# Side-chain changes in a nanobody designed against Immunity protein 51

Target, Immunity protein 51 from Actinomycetes (possibly a single domain of it): MTIKLHDFDGEHSLTLDVGGLAADAAVVDAEHEPNGYFWEGLVRFAWPDIAERLDFDSEAGMFCAVGSPSDLALLKTAVESVITSPEAVRDIIARAETSGFEFDD

Starting nanobody (VHH): QVQLVETGGGLVQPGGSLRLSCAASGFKISKSGVGWARQVPGKGLEWVSRIYSNGRTEYQDSVKGRFTISRDNAKSTVYLQMNSLKPEDTAVYYCAKRLYTPDTVKDLWGQGTQVTVSS

The predicted pose of the binder on its target:
Amino acid sequence: MTIKLHDFDGEHSLTLDVGGLAADAAVVDAEHEPNGYFWEGLVRFAWPDIAERLDFDSEAGMFCAVGSPSDLALLKTAVESVITSPEAVRDIIARAETSGFEFDD
Amino acid sequence: QVQLVETGGGLVQPGGSLRLSCAASGFKISKSGVGWARQVPGKGLEWVSRIYSNGRTEYQDSVKGRFTISRDNAKSTVYLQMNSLKPEDTAVYYCAKRLYTPDTVKDLWGQGTQVTVSS
């Protein structure tokens, strides 16, 4: 599974194992790195209400969000919808760049 | 390769101050939670303070108001300013980061730096 939910010492987190995703080609075509920082940026732009309730702990090789199980379940659905859709990712990147949003990839 | 290197420990009198430094490499400290834990003699390892990616901070109750965690993103360094030190603060202090792998979650820490508060 590329997306996993964790409970470690009472801290709940969601991870996305980056690399090898269907949407990676769209990210690379837009001249971004499809790393954990990119996906964190995409989530912050596309789902700001969910992201606002989370903490992020991402690295280049791993996207990571920390929060309540219910918020992480919502995030999981959102992330699944985009990592399987290069077209959705292209649209989000285009909108983010038009708005002046900067990815930290 | 994630690495954490602690410096700044030493011997200090009660009421004194020290600043610990944690040089971090292999990740962006602005994008990750980093904290301090300590190993008190004869007791287990306990969290002391944490700074989150968004800059929020947390402190163990016993150090709140005396210790301040901060970071310099440009230098990839996290600090722990320790004021009004007490003998019970004597410990090995570790900089710590939670690591996420495809299979597990674990804490990584460096070699530690000794803080001794004694007359």
């Amino acid at each position: 599974m590329t997306i996993k939910l964790h409970d470690f010492d009472g801290e709940h987190s969601l991870t996305l194992d980056v690399g090898g995703l269907a949407a990676d080609a769209a990210v690379v075509d837009a001249e971004h790195e499809p790393n954990g920082y990119f996906w964190e940026g995409l989530v912050r732009f596309a789902w700001p209400d969910i992201a606002e309730r989370l903490d992020f702990d991402s690295e280049a090789g791993m996207f990571c969000a920390v929060g309540s199980p219910s918020d992480l379940a919502l995030l999981k659905t959102a992330v699944e919808s985009v990592i399987t859709s290069p077209e959705a990712v292209r649209d989000i990147i285009a909108r983010a760049e038009t708005s002046g949003f900067e990815f930290d990839d | 390769q994630v690495q954490l290197v602690e410096t700044g420990g030493g011997l200090v009198q009660p009421g004194g101050s020290l600043r610990l430094s944690c040089a971090a490499s292999g990740f962006k400290i602005s994008k990750s939670g980093v904290g301090w834990a300590r190993q008190v003699p004869g007791k287990g390892l306990e969290w002391v303070s944490r700074i989150y990616s968004n800059g929020r901070t947390e402190y163990q109750d016993s150090v709140k108001g005396r210790f301040t965690i901060s970071r310099d993103n440009a230098k990839s360094t996290v600090y722990l300013q320790m004021n009004s030190l007490k003998p019970e603060d004597t410990a090995v202090y570790y900089c710590a980061k939670r690591l996420y792998t495809p299979d597990t979650v674990k804490d990584l820490w460096g070699q530690g730096t000794q803080v001794t508060v004694s007359s």

The target site was rich in acidic residues, including D9, E11, E40, D104 and a loop carrying D55, D57 and E59. Target F8, Y37, M62 and C64 offered surfaces for packing. Of the nanobody's three binding loops, CDR1 reached from target Y37 to D57, CDR2 lay near D55, and CDR3 covered the strands bearing F8 and C64.

Residues are numbered sequentially along each chain, without an antibody numbering scheme. All structures and outcomes described here were computed, and none was measured in an experiment. Each mutant was made from, and compared with, the best design up to that point, called the working design.

## The acidic patch and the edge near target F8

Mutant 1 combined R to K at position 50 in CDR2 with K to R at position 106 in CDR3. Binder R50 had formed salt bridges with target E11 and D57, while K106 had only grazed target F8. Predicted binding was improved, and both changes were carried forward. K50 kept only the E11 bridge, R106 remained at the margin of F8, and binder S32 lost its hydrogen bond to target D57. These contacts did not explain the gain, which could not be assigned to either change alone.

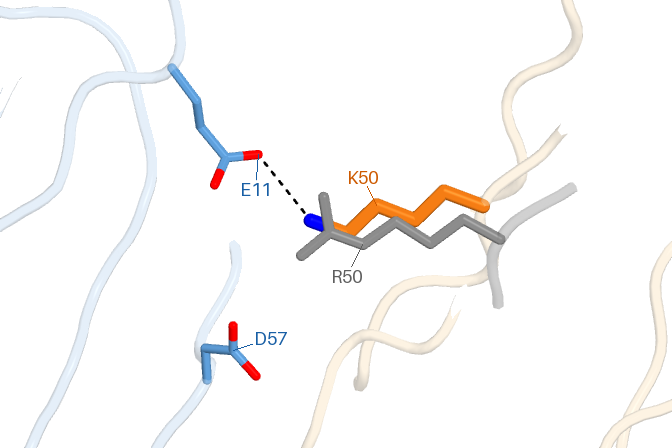
R to K at position 50 near target E11 and D57, with the old side chain in gray, the new one in orange and target residues in blue. Dashes in these pictures mark polar contacts in a single prediction; some don't hold up in repeat predictions, and the text doesn't count them.

Mutant 2 changed D to M at position 107, at the end of CDR3, where the aspartate had lightly touched target F8. It came out behind in the prediction and was dropped. M107 packed against F8, and binder R98 gained packing with target E11. The added contact did not pay off, possibly because the aspartate helped to set the shape of the loop.

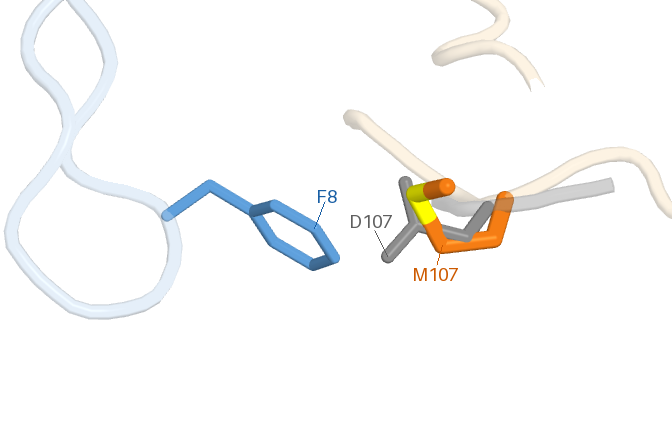
D to M at position 107, beside target F8.

Mutant 3 replaced the same marginal neighbor of target F8, with D to P at position 107. Predicted affinity fell sharply. P107 made no lasting contact with the target, although binder S32 regained its hydrogen bond to target D57. Proline restricts the backbone and lacks an amide hydrogen, so it may have distorted the base of CDR3.

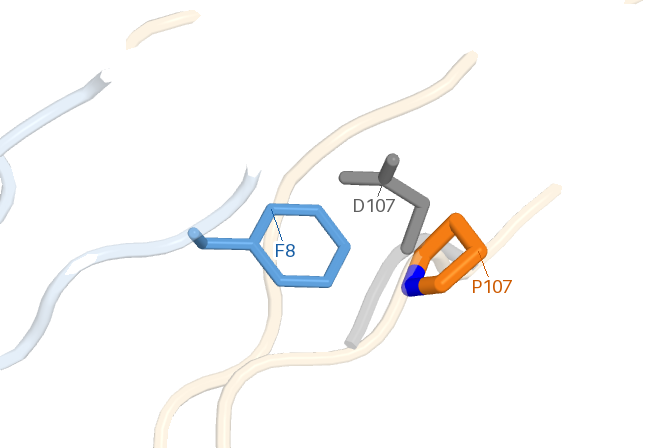
D to P at position 107, beside target F8.

Mutant 4 paired S to N at position 32 in CDR1 with V to Y at position 105 in CDR3. S32 had brushed target D57 and S58, and V105 had rested against target H6 and F8. The pair was expected to hurt binding greatly. N32 formed hydrogen bonds to the D57 side chain and the backbone of D57 and S58, but Y105 retained only F8. Binder K28 lost its contacts with target Y37 and D104, and binder R98 came away from F8. Either larger side chain might have shifted the nanobody enough to outweigh the new bonds.

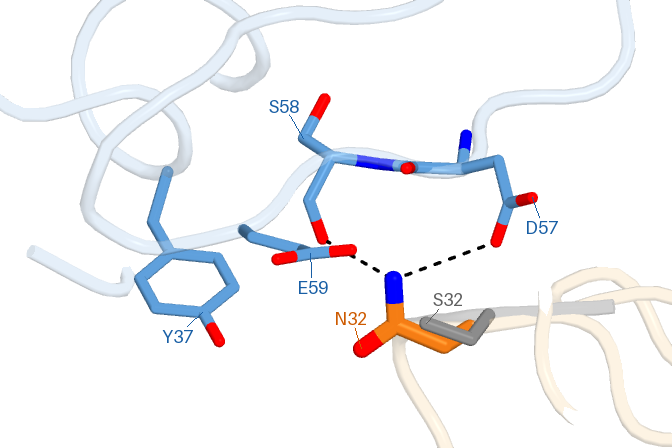
S to N at position 32, with target Y37, D57, S58 and E59.

Mutant 5 carried V to I at position 105 and R to A at position 106. The valine had packed against target H6 and F8, whereas the arginine had scarcely reached F8. This mutant came out far behind in the prediction, and no reliable bound arrangement was found. A tight fit around V105 or a structural role for R106 could have been responsible, but the two were not separated.

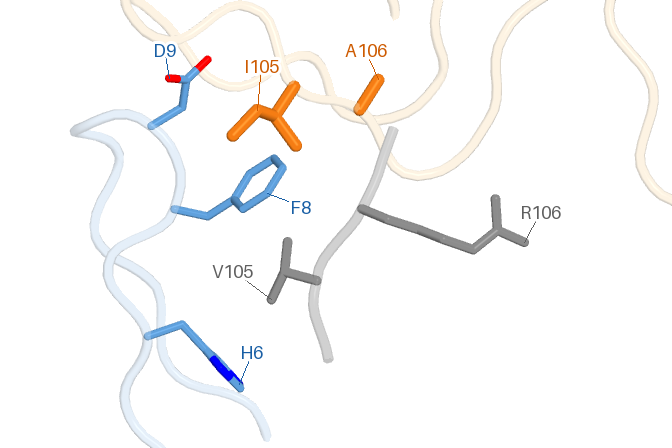
V to I at position 105 and R to A at position 106, overlaid on the earlier design's pose with target H6, F8 and D9.

## The center around target D57 and E11

Mutant 6 introduced G to D at position 33 in CDR1 and Y to L at position 100 in CDR3. The G33 backbone and Y100 had both hydrogen-bonded to target D57, and Y100 had also packed against target T15, D57 and C64. Predicted binding was greatly reduced, and the nanobody could not be placed with confidence. An aspartate would probably be repelled by D57, and leucine offers neither an aromatic ring nor a hydroxyl, so either change could have contributed.

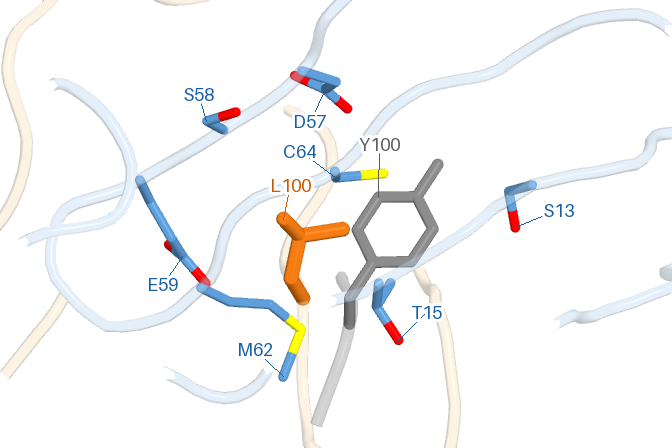
Y to L at position 100, among target residues including T15, D57 and C64.

Mutant 7 made a single change, Y to F at position 100, the residue that had lain against target T15 and C64 and hydrogen-bonded to D57. Predicted affinity fell steeply, leaving no dependable model of the complex. Because phenylalanine lacks only the tyrosine hydroxyl, the result suggested that a ring was insufficient here and that the hydrogen bond to D57 mattered. Y100 was retained.

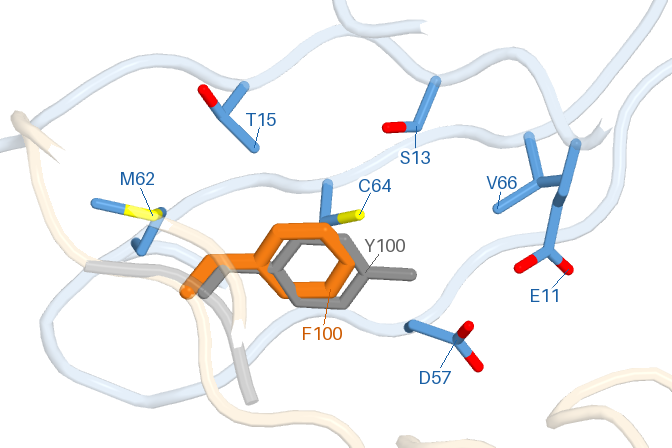
Y to F at position 100, among target residues including E11, T15, D57 and C64.

Mutant 8 changed G to R at position 33, where glycine had made a backbone hydrogen bond to target D57. It came out ahead in the prediction and became the working design. R33 preserved that bond and formed a salt bridge with target E11, while binder K50 lost its own bridge to E11. Binder K97 gained a salt bridge with target D57 and packing against E59, and binder K28 gained a backbone hydrogen bond to target Y37. The long, positively charged side chain probably suited this cluster of carboxylates, reaching E11 without displacing the backbone from D57.

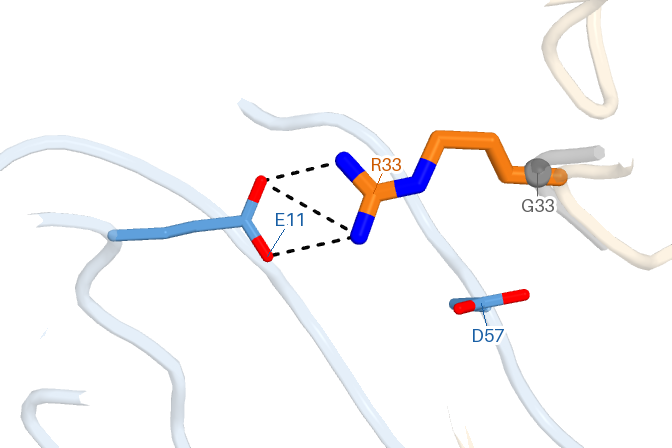
G to R at position 33, with target E11 and D57.

Mutant 9 changed R to N at position 98 in CDR3. The arginine had both packed against target F8 and formed a salt bridge with E11. The change was expected to hurt binding severely, and no trustworthy pose emerged. Asparagine, being short and neutral, could probably replace neither the reach nor the charge of arginine.

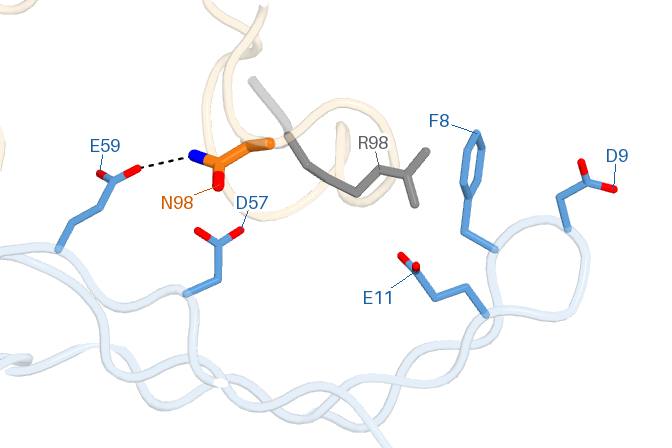
R to N at position 98, with target F8, D9, E11, D57 and E59.

## CDR1, CDR2 and the middle of CDR3

Mutant 10 altered CDR1 with F to T at position 27 and K to G at position 31. F27 had made only glancing contact with target Y37. K31 had packed against Y37 and formed salt bridges with target E40 and D104, despite the nearby positive charge of target R44. Predicted binding was much reduced, and the bound position became uncertain. Removal of the lysine's contacts was a plausible cause, although F27 may also have supported the fold of the loop.

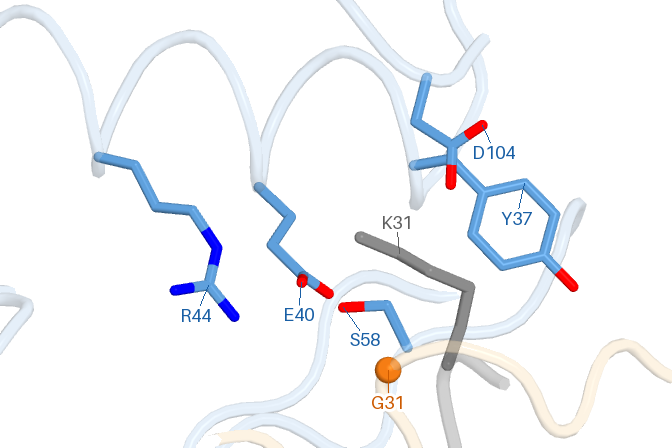
K to G at position 31, with target Y37, E40, R44, S58 and D104.

Mutant 11 combined T to S at position 101 with D to P at position 107. T101 had skimmed target H6 and M62, and D107 had sat near the like charge of target D9. The mutant came out behind in the prediction. S101 kept the same faint contacts, and P107 just touched target F8. Removing the apparent repulsion brought no net benefit, consistent with the earlier cost of proline, although the serine's share was unknown.

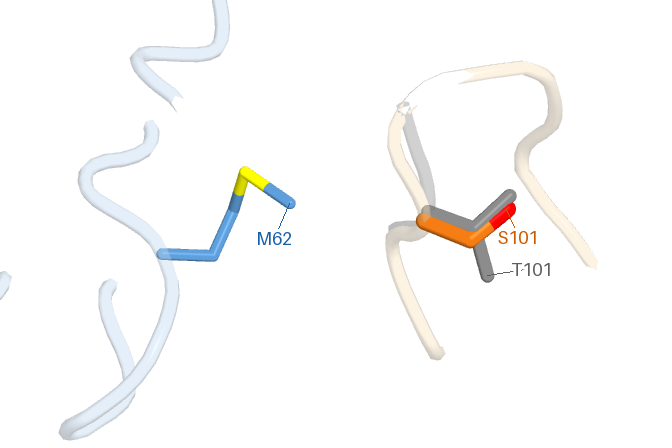
T to S at position 101, beside target M62.

Mutant 12 carried R to G at position 33 together with T to S at position 101. R33 had bridged to target E11 and bonded through its backbone to D57, while T101 had lain at the fringe of target H6 and M62. Predicted affinity fell. The backbone bond and the light contacts at position 101 survived, and binder S32 regained a hydrogen bond to D57. However, position 33 lost its E11 bridge and binder K97 lost its D57 bridge. Together with mutant 8, this pointed to the missing arginine, without excluding an effect of the serine.

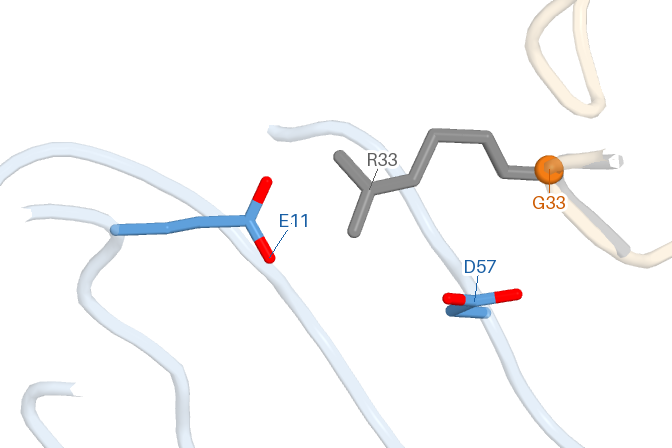
R to G at position 33, with target E11 and D57.

Mutant 13 changed S to R at position 32, which had been in slight contact with target D57 and S58. It came out far behind in the prediction. R32 formed a salt bridge with target E40, packed against F56 and D57, and hydrogen-bonded to the S58 backbone, but also approached target R44. Binder R33 and S53 gained contacts with target D55. Meanwhile, binder K31 lost its hold on target Y37 and E40, and binder K28 lost its backbone bond to Y37. The new arginine appeared to compete with K31 and rearrange a loop that had already fitted well.

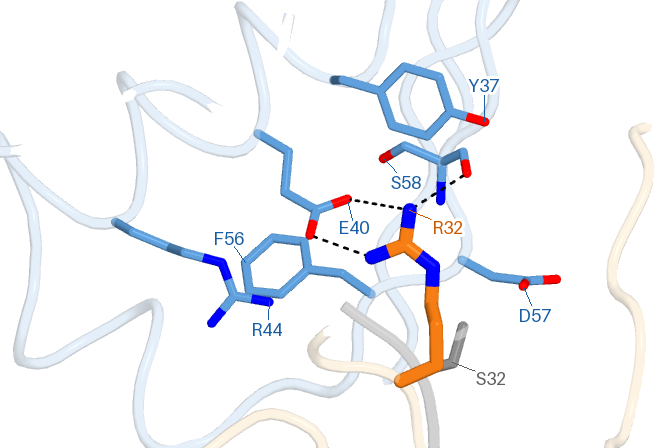
S to R at position 32, with the old binder overlaid on the new pose near target Y37, E40, R44 and F56 to S58.

Mutant 14 paired S to F at position 53 in CDR2 with R to I at position 106. S53 had hydrogen-bonded to the backbone of target F56, and R106 had grazed target F8. Predicted binding was essentially unchanged, so the working design stayed as it was. F53 packed against target D55 and F56, while I106 remained peripheral. The new packing may have roughly compensated for the lost hydrogen bond.

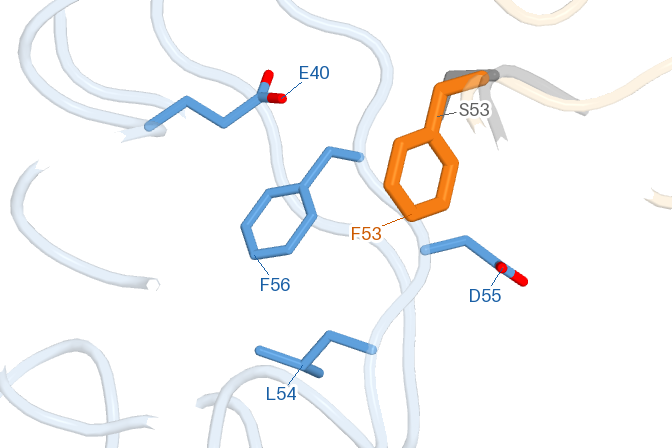
S to F at position 53, with target E40, L54, D55 and F56.

## The target strands and the flank at Y37

Mutant 15 introduced R to N at position 33 and V to M at position 105. R33 had engaged target E11 and D57, and V105 had sat against target H6 and F8. Predicted affinity fell by a wide margin. N33 kept the backbone bond and packed against D57 but had no bridge to E11, and M105 contacted only F8. Binder Y100 exchanged its D57 hydrogen bond for one to E11 and packed against F8, which binder R98 no longer did. Binder D107 also ceased to lie near target D9. The lost charge and the rearranged CDR3 contacts may both have been costly.

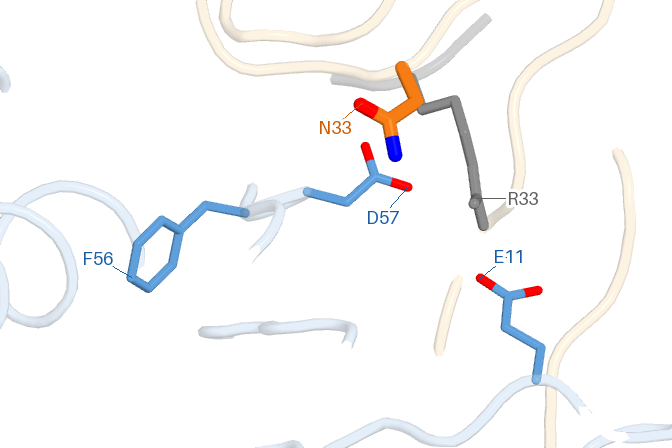
R to N at position 33, with target E11, F56 and D57.

Mutant 16 combined R to N at position 98 with P to D at position 102. R98 had contacted target F8 and E11, while P102 had packed against target M62 and made a backbone hydrogen bond to K4. Predicted binding was strongly reduced, with no convincing placement of the nanobody. The change at position 98 had done the same alone, so little could be inferred about position 102.

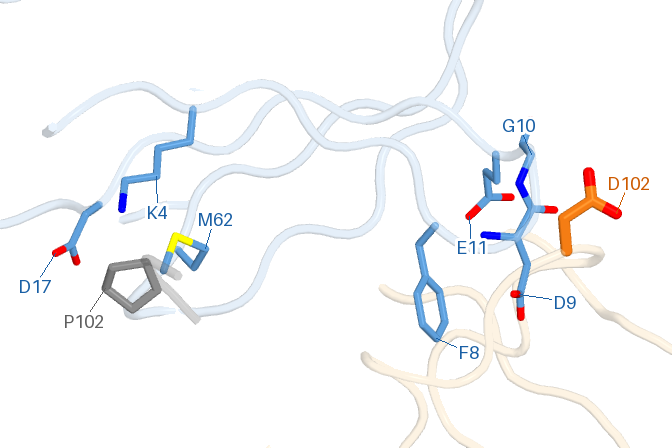
P to D at position 102, overlaid on the earlier design's pose near target residues including K4, D17 and M62.

Mutant 17 carried K to R at position 28 in CDR1 and L to V at position 99 in CDR3. K28 had packed against target Y37, bonded to it through its own backbone, and hydrogen-bonded to the backbone of target D104. L99 had hardly touched target E59. Predicted affinity rose, and both changes entered the working design. R28 kept the Y37 packing and the D104 bond but lacked the backbone bond to Y37, and V99 stayed marginal. The contacts gave no clear reason for the gain, and neither change was tested alone.

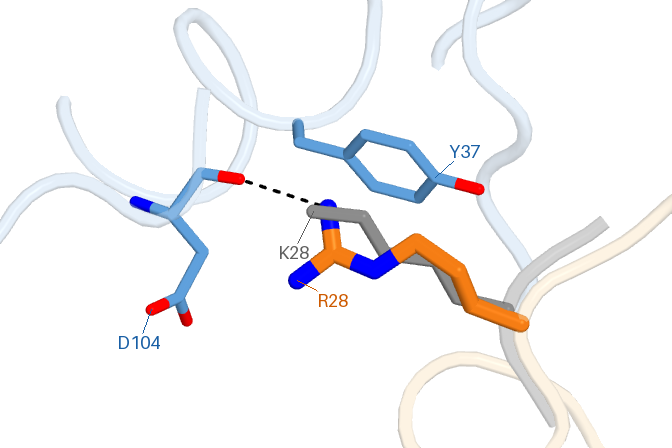
K to R at position 28, with target Y37 and D104.

Mutant 18 changed D to L at position 107, where the aspartate had lain close to the negative charge of target D9. The change was expected to hurt binding greatly and was discarded. L107 packed against target F8, but binder R33 lost a salt bridge to target D57 that was present in the working design. As with methionine and proline, the result suggested that D107 served indirectly, perhaps by holding CDR3 in shape.

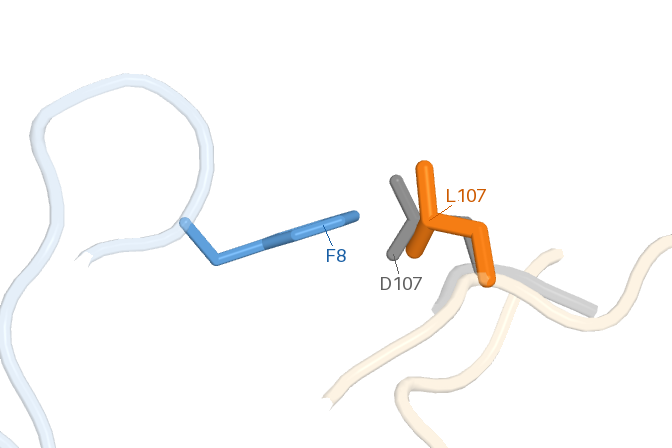
D to L at position 107, beside target F8.

## The interface as a whole

The best design came out far ahead of the start in the prediction, with a confidently modelled interface. It carried K to R at positions 28 and 106, G to R at position 33, R to K at position 50, and L to V at position 99.

Final nanobody: QVQLVETGGGLVQPGGSLRLSCAASGFRISKSRVGWARQVPGKGLEWVSKIYSNGRTEYQDSVKGRFTISRDNAKSTVYLQMNSLKPEDTAVYYCAKRVYTPDTVRDLWGQGTQVTVSS

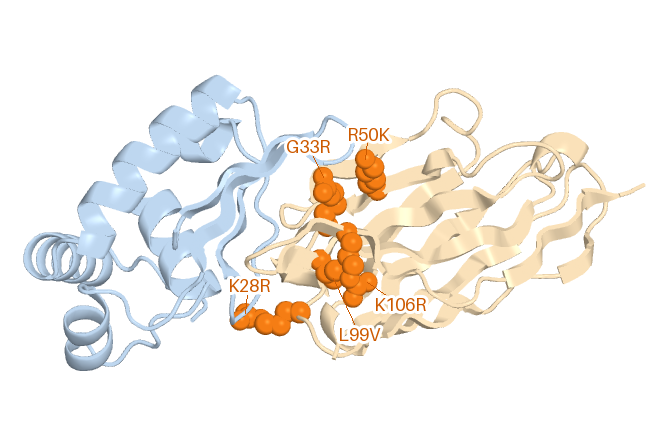
The whole final complex, with the target in pale blue, the binder in pale orange and side chains that differ from the start as orange spheres.

The predictions favored well-placed positive charges against this acidic site. Binder R33, the only change to improve predicted binding on its own, bridged target E11 and D57, while binder R98 spanned target F8 and E11. Position 100 called for tyrosine, with its ring against target T15 and C64 and its hydroxyl available to D57.

On the flanks, the favored design had basic residues at binder positions 28 and 31 against target Y37 and D104, and a compact valine at position 105 against target H6 and F8, although that evidence came only from paired changes. Binder R56, K97 and D103 formed salt bridges with target D55, E59 and K4, respectively, but were never varied.

The predictions argued against removing the hydroxyl at binder position 100, placing short neutral residues at 33 or 98, enlarging S32, or replacing D107 with a nonpolar residue. They favored new contacts that left the surrounding network largely in place, since extra charge or packing was not enough by itself.